Scientist: The target is an SCP2 domain-containing protein: MLEILLTMQQRLDASPHLLRLGKLFCETVLIEVEDRSFYLQFRDGHLVSITPGPSAKTPWRFALRTDKAALAAFWEPVPKPGFHDIFGLVKIGRGRIDGDILALVKNLRFFKEFMALGRPAAGGEKPA

The starting binder is a nanobody: QVQLVESGGGLVQAGGSLRLSCAASGRTSEILEVGWFRQAPGKEREIVGAIQWVGDKTYYADSVRGRVTISRDYAQNTVYLQMNSLKPEDTAVYYCAAAEQIIVGPYISPSWMDYWGQGTQVTVSS

Predicted starting complex, target first:
């Protein structure tokens, strides 16, 4: 889990368009996967720190709670129907969003695209 | 509680090399990043570089980039700072610090660190 989050941080830094999209995003997000949790601190669209939980001292704005299998399916190179969109996990009963929903909605596309950075490229795909 | 002990400091001529060691002991299983900092007389403590415990990714401050290398010995639970092409302005007390979180390189500062060593003096003569 931590290794994937570090990869996502690196890919975010390599994505000028995504950094611009998240320029006003300065929140701490809790990602909870069964018994494991991670606090992701963002500053102006950059992921500046990752803290393993539990941590009663770490405030968060909103949380995404899911299970290992659902998140793994979401991160597959070609996800199955229902697993292609991180918010689709909520629709199929495999995810939950807690906290300040308005903060999430204001930054929906940024967070959606950030979460998808955990996917490896599909086999044989080359960027133009 | 984590204890950090630096060693390897001393007097060296400009252009020379020095390797500092940071031995970690105690409850080290929660450490996710180790950083090297330095403080020259009359100046604030500043980052030199750091190594992430996952994947061994390193970060170096611009003032030392290309002249230093951070590495670790997993068996001895030790982090090294290899310094080459030393300059008189590298004269400082060098500190090892550890954090129970990952801090992305450019954002690393003393305030993120949970544990500190006592420091080791490095003096570079002209």
């Amino acid at each position: 889990m931590l290794e994937i989050l570090l990869t996502m941080q690196q890919r975010l830094d390599a994505s000028p368009h995504l950094l611009r999209l998240g320029k006003l995003f300065c929140e701490t997000v809790l990602i909870e996967v069964e018994d494991r949790s991670f606090y992701l601190q963002f500053r102006d669209g950059h992921l500046v720190s990752i803290t393993p939980g539990p941590s009663a001292k770490t405030p968060w704005r909103f949380a995404l709670r899911t299970d290992k299998a659902a998140l793994a399916a979401f991160w597959e190179p070609v996800p199955k129907p229902g697993f292609h969109d991180i918010f689709g996990l909520v629709k199929i009963g495999r995810g939950r969003i807690d906290g300040d929903i308005l903060a999430l909605v204001k930054n929906l596309r940024f967070f959606k695209e950030f979460m998808a950075l955990g996917r490896p490229a599909a086999g044989g795909e080359k960027p133009a | 509680q984590v204890q950090l002990v630096e060693s390897g400091g001393g007097l060296v001529q400009a252009g020379g090399s020095l390797r500092l060691s940071c031995a970690a002991s105690g409850r080290t299983s929660e450490i996710l990043e180790v950083g090297w900092f330095r403080q020259a007389p009359g100046k604030e403590r500043e980052i030199v570089g750091a190594i992430q415990w996952v994947g061994d990714k390193t970060y170096y401050a611009d003032s030392v980039r290309g002249r230093v290398t951070i590495s670790r010995d997993y068996a001895q639970n030790t982090v090294y700072l290899q310094m080459n092409s030393l300059k008189p302005e590298d004269t400082a007390v060098y500190y090892c610090a550890a954090a129970e979180q990952i801090i992305v390189g450019p954002y690393i500062s003393p305030s993120w660190m949970d544990y500190w060593g006592q420091g080791t003096q490095v003096t570079v003569s002209s």

How does it sit?

Colleague: Mostly along a target strand, where I102 and V104 of CDR3 pair backbone to backbone with target I50 and V48. Binder Q101, Y107 and W112 rest on target T51, V48 and S49, respectively. Toward the neighbouring helix, L32 of CDR1 meets target L2 and P52, while V54 of CDR2 meets target E3 and L6. Numbering is sequential along each chain. Every structure is predicted, and every outcome comes from comparing modelled interfaces rather than from measurement.

Scientist: What does Y107A do to the binder?

Colleague: Computed binding goes down sharply. Alanine still touches target V48 but offers much less surface than tyrosine, which may matter in this design.

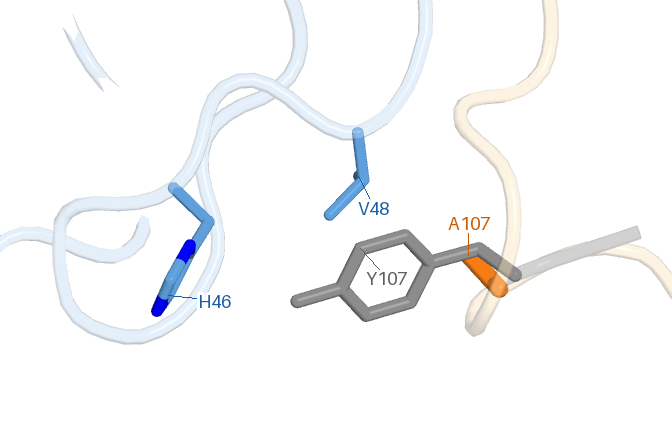
Y107A near target H46 and V48, with the old side chain gray, the new one orange and target residues blue. Each close-up shows one of several predicted models, with close polar atoms joined by dashes; the text counts only contacts that most of the models share.

Scientist: And Q52S in CDR2, with I103L and Y107T?

Colleague: Predicted affinity is far lower. Binder Q52 and I103 only grazed target L6 and V48, while Y107 lay against V48. The mutant cannot be placed reliably, so its contacts offer no explanation.

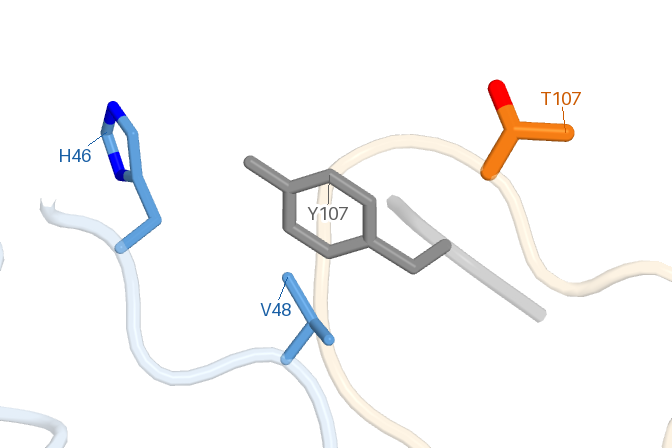
Y107T overlaid on the earlier pose, near target H46 and V48.

Scientist: What about I102L, I103T and Y107I?

Colleague: Computed binding drops steeply, and the pose is uncertain. I102 sat on target L6 while pairing with the strand. Reshaping it and its neighbour might disturb that pairing, but no edit can be singled out.

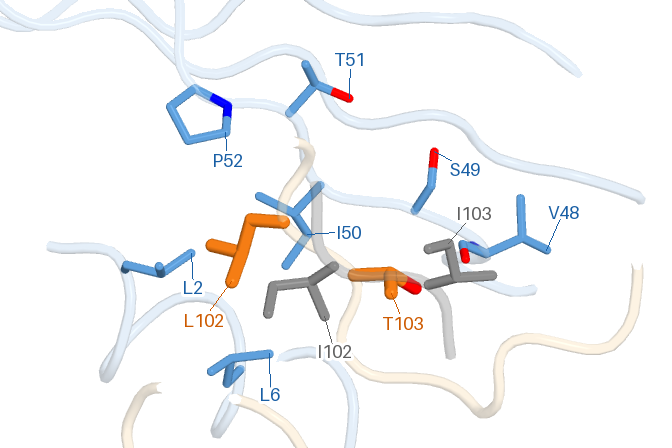
I102L and I103T overlaid on the earlier pose, near target L6, V48 and I50.

Scientist: L32P alone?

Colleague: That gives much lower predicted affinity, with no dependable placement. Leucine supplied a nonpolar contact to target L2 and P52. Proline is shorter and constrains the backbone, so it may sacrifice that contact or distort CDR1.

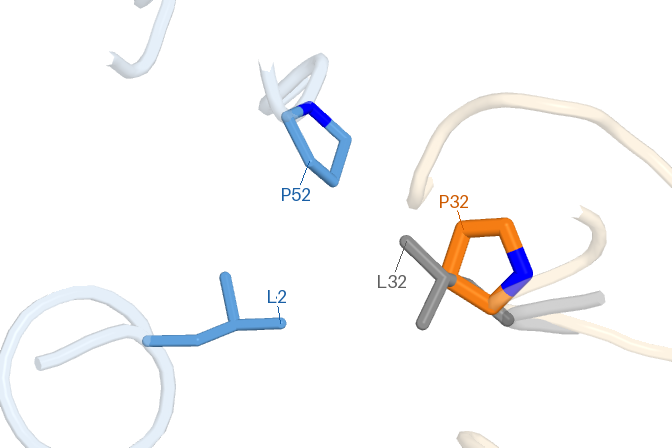
L32P with target L2 and P52.

Scientist: How do L32I, Q101R and Y107H fare together?

Colleague: Computed binding goes far down. Isoleucine fails to keep leucine's contacts, arginine touches target T51 without glutamine's hydrogen bond, and histidine stays on target V48. Binder I102 gains a hydrogen bond to target S49, but V54 leaves the target helix, suggesting a looser hold on that side.

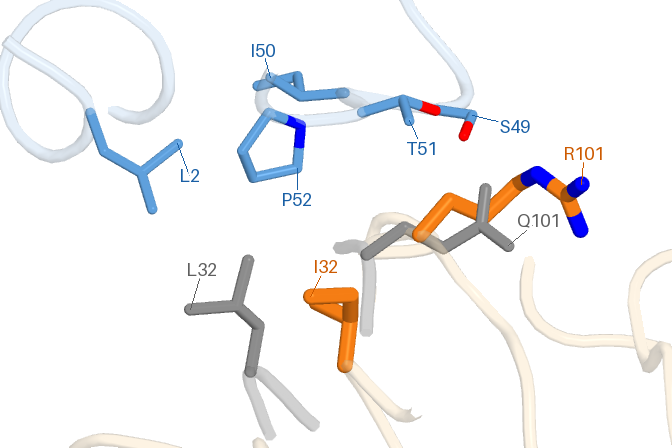
Q101R and L32I near target L2, T51 and P52.

Scientist: What happens with I103V?

Colleague: Predicted affinity is about the same. Isoleucine skimmed target V48, and valine skims V48 and S49, so the missing carbon probably contributed little. The starting sequence remains the best design so far.

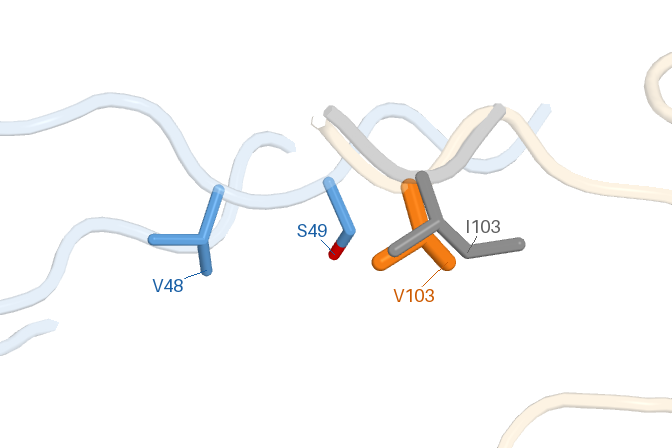
I103V beside target V48 and S49.

Scientist: And W112R?

Colleague: Computed binding goes up, making this the best design so far. Tryptophan lay against target S49, whereas arginine hydrogen-bonds to target Q41. Binder Q101 also moves its hydrogen bond from target T51 to S49. A long hydrogen-bond donor seems to suit this polar patch, despite the nearby positive charge of target R43.

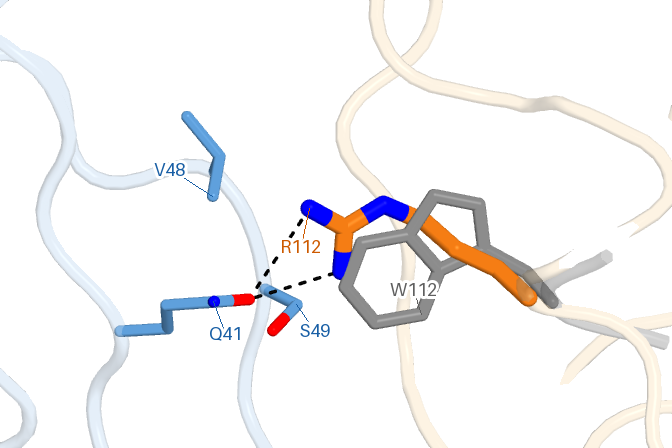
W112R with target Q41, V48 and S49.

Scientist: Keeping R112, what do Q52F, V54I and Y107H do?

Colleague: Predicted affinity is lower. Phenylalanine settles on target L6 and histidine keeps target V48. However, I54 loses valine's contacts with target L2, E3 and L6, and binder I102 also comes off L6. The extra bulk in CDR2 may fit the helix poorly.

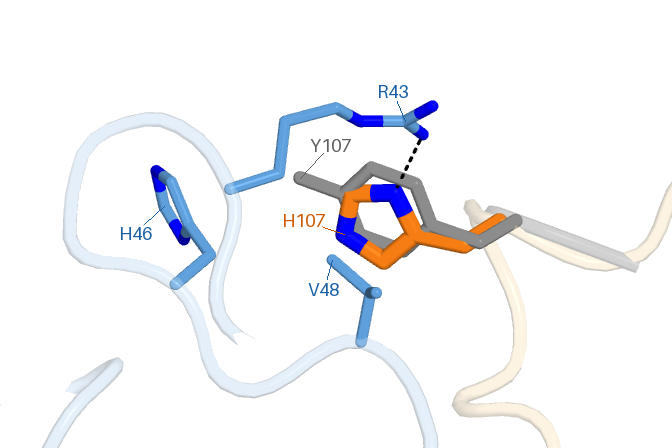
Y107H near target R43, H46 and V48.

Scientist: V54R, Q101Y and R112K?

Colleague: Computed binding falls a long way. Tyrosine covers target S49 and T51 but gives up the hydrogen bond to S49. Neither R54 nor K112 holds a stable contact, so keeping a positive charge at 112 does not preserve the link to target Q41 here.

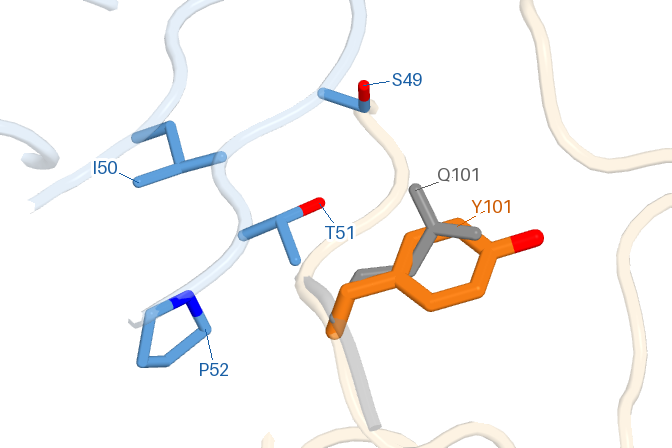
Q101Y beside target S49 and T51.

Scientist: What about L32N, V54Y and R112H?

Colleague: This mutant has far lower predicted affinity. Asparagine only brushes target L2 and P52, tyrosine hardly reaches target E3, and histidine loses target Q41. Binder Y107 picks up target R43, but that apparently cannot offset the lost packing and hydrogen bond.

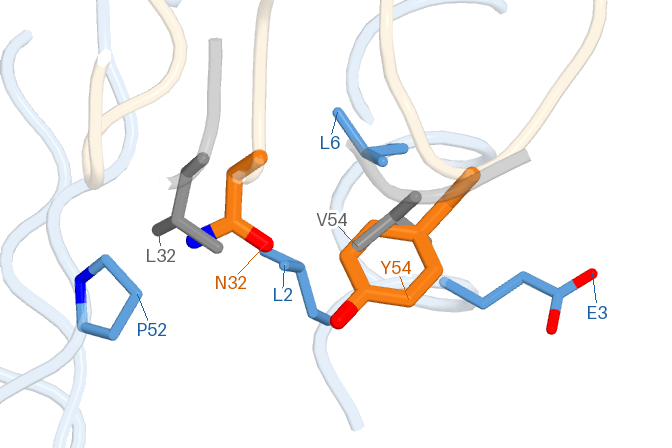
V54Y and L32N near target L2, E3, L6 and P52.

Scientist: And K57R, I102V and V104F?

Colleague: Predicted affinity is higher, and all three join R112 in the best design so far. In CDR2, arginine hydrogen-bonds to target Q10, which lysine only grazed. V102 lets go of target L2 but keeps L6. Where V104 touched target Q9 and V48, phenylalanine also reaches L6, L47, S49 and I50. Both backbone pairings survive, and binder Y107 adds target R43. The new ring plausibly fills space between helix and strand, though its contribution is not isolated.

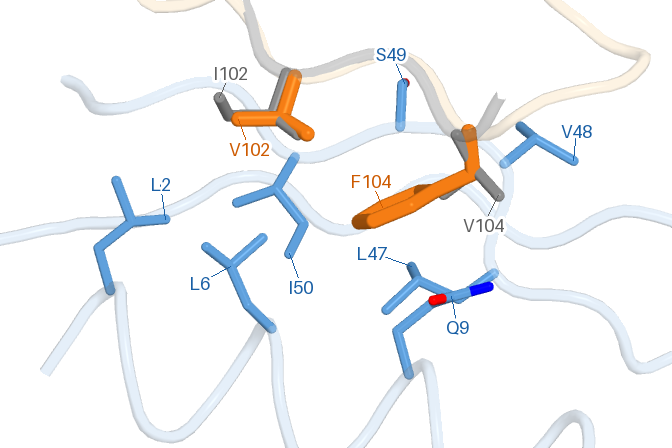
V104F and I102V among target L6, Q9, L47, V48 and I50.

Scientist: From there, what does Y107N do?

Colleague: Computed binding is essentially unchanged, and tyrosine stays. Asparagine keeps target V48 while losing R43 and H46, so those two contacts appear dispensable. The contacts don't explain why asparagine is tolerated here when alanine was costly in the starting design.

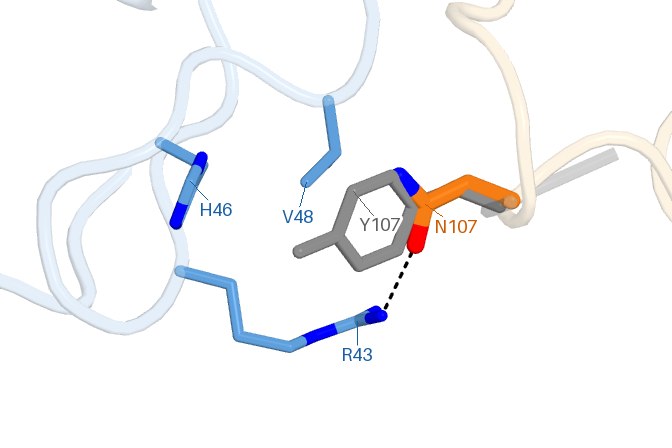
Y107N with target R43, H46 and V48.

Scientist: R57G, I103N and Y107L?

Colleague: Computed binding goes down heavily. Glycine loses target Q10, N103 remains marginal, and leucine keeps only target V48. Binder Q101 also loses its hydrogen bond to target S49. Since Y107N shed the same contacts as Y107L harmlessly, removing arginine is a reasonable suspect, though unproven.

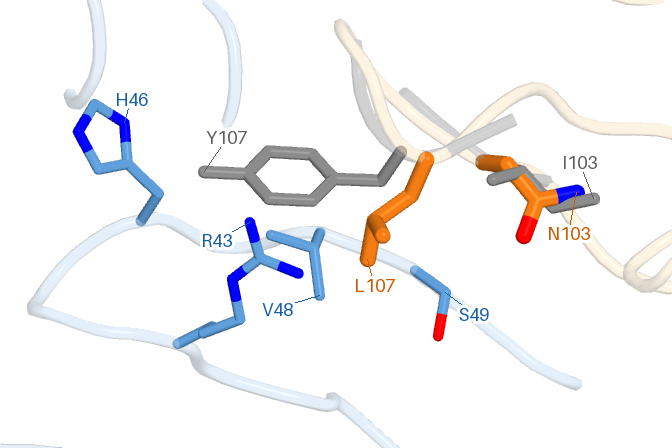
Y107L and I103N near target R43, H46, V48 and S49.

Scientist: What about S111G?

Colleague: Predicted affinity holds about level, and serine is retained. Neither residue at this CDR3 position makes a lasting contact with the target.

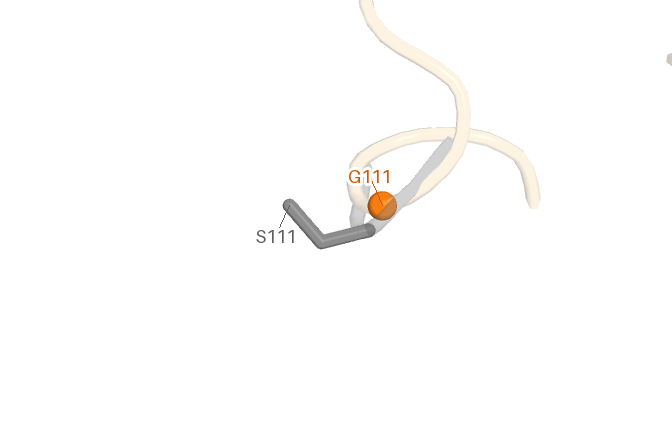
S111G, with no target residue close enough to draw.

Scientist: How about R57G, E100D and Y107R?

Colleague: Predicted affinity ends up much lower. The bond to target Q10 disappears again, and binder V54 slips off target L6. D100 stays peripheral, while R107 retains only target V48 and may be repelled by target R43. Both R57G mutants fare badly, but each carries other edits.

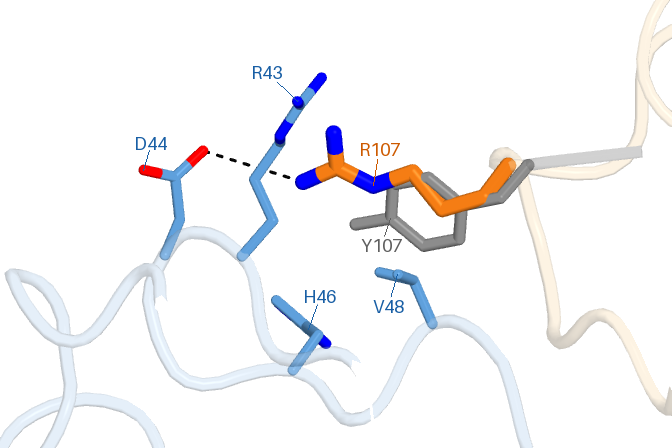
Y107R near target R43, D44, H46 and V48.

Scientist: And R57T, F104Y and R112T?

Colleague: There is a large fall in computed binding. Tyrosine hydrogen-bonds to target D13 and H46 and keeps the backbone pairing, but abandons target L6, L47 and I50. Its hydroxyl may draw the ring away from that nonpolar patch. The short threonines also lose both arginines' hydrogen bonds, so the cause may be shared.

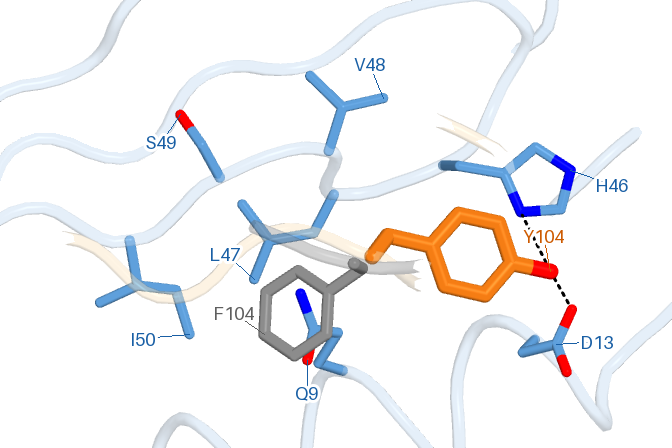
F104Y among target D13, H46, L47, V48 and I50.

Scientist: Y107P by itself?

Colleague: Computed binding goes down sharply. Proline keeps none of tyrosine's contacts, even target V48. Binder R57 also stops resting on target Q10, and Q101 loses its bond to target S49, suggesting that proline disturbs the loop's placement.

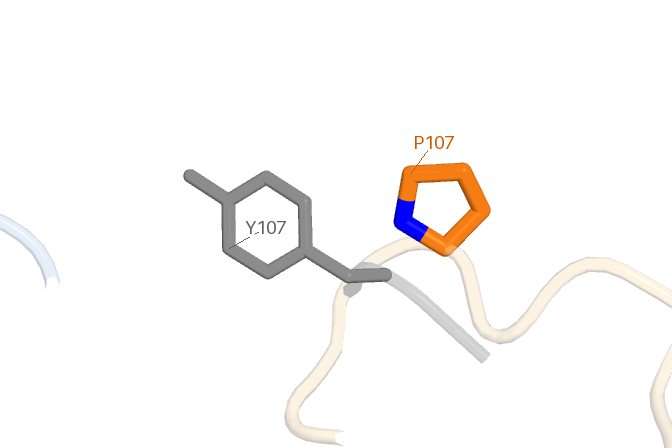
Y107P with the old binder overlaid on the new pose and no target residue close enough to draw.

Scientist: What do Q52I, G55N and M113Y do?

Colleague: Predicted affinity is higher, and all three are kept. Isoleucine sits against target L6, which glutamine only brushed. N55 grazes that leucine too, while Y113 has no stable contact. Binder R57 shifts a hydrogen bond from target Q10 to Q9, V54 releases target L6, and Q101 loses its bond to target S49. Nonpolar cover for L6 could explain the gain, but Q52F also reached it in a mutant that fared worse, so shape or accompanying edits probably matter.

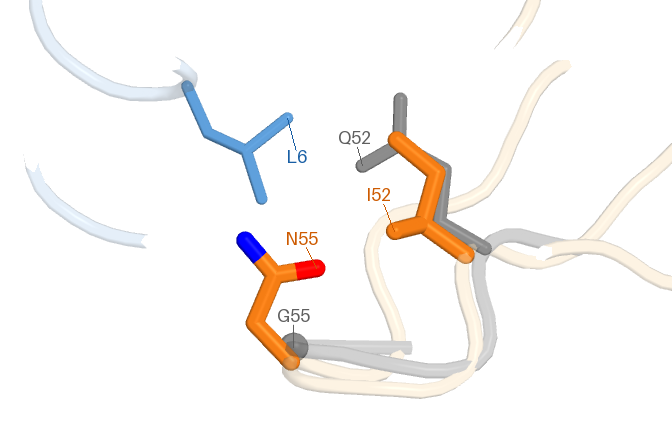
Q52I and G55N beside target L6.

Scientist: Which design is best overall?

Colleague: The one carrying Q52I, G55N, K57R, I102V, V104F, W112R and M113Y, with predicted affinity far above the start: QVQLVESGGGLVQAGGSLRLSCAASGRTSEILEVGWFRQAPGKEREIVGAIIWVNDRTYYADSVRGRVTISRDYAQNTVYLQMNSLKPEDTAVYYCAAAEQVIFGPYISPSRYDYWGQGTQVTVSS

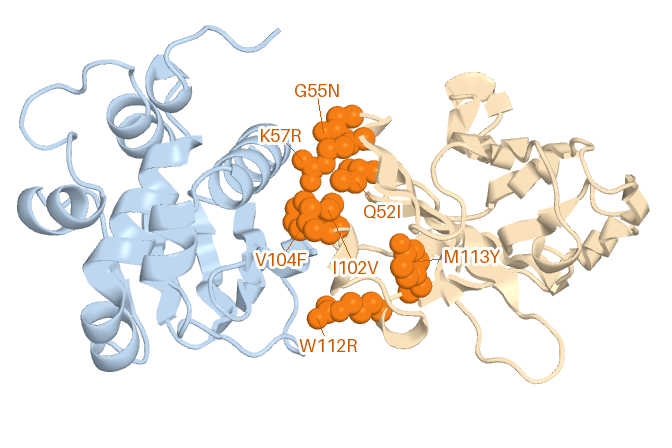
The final complex, with the target pale blue, the binder pale orange and side chains that differ from the start as orange spheres.

Scientist: So what does this target want from a binder?

Colleague: The predictions favor a CDR3 whose backbone pairs with target V48 and I50, with compact, nonpolar V102 on target L6 and F104 bridging helix and strand. Around that core, they favor aliphatic L32, I52 and V54 covering target L2, L6 and P52. Long polar side chains supply hydrogen bonds: R57 to target Q9 and the L6 backbone, Q101 to target T51, and R112 to target Q41. Binder position 107 rests on target V48 as either tyrosine or asparagine, while 103 and 111 each tolerate a small edit.

The predictions argue against proline at binder positions 32 or 107, and alanine at 107. Less certainly, because these edits came in groups, they disfavor enlarging V54, shortening the arginines at 57 and 112, or adding a hydroxyl to F104.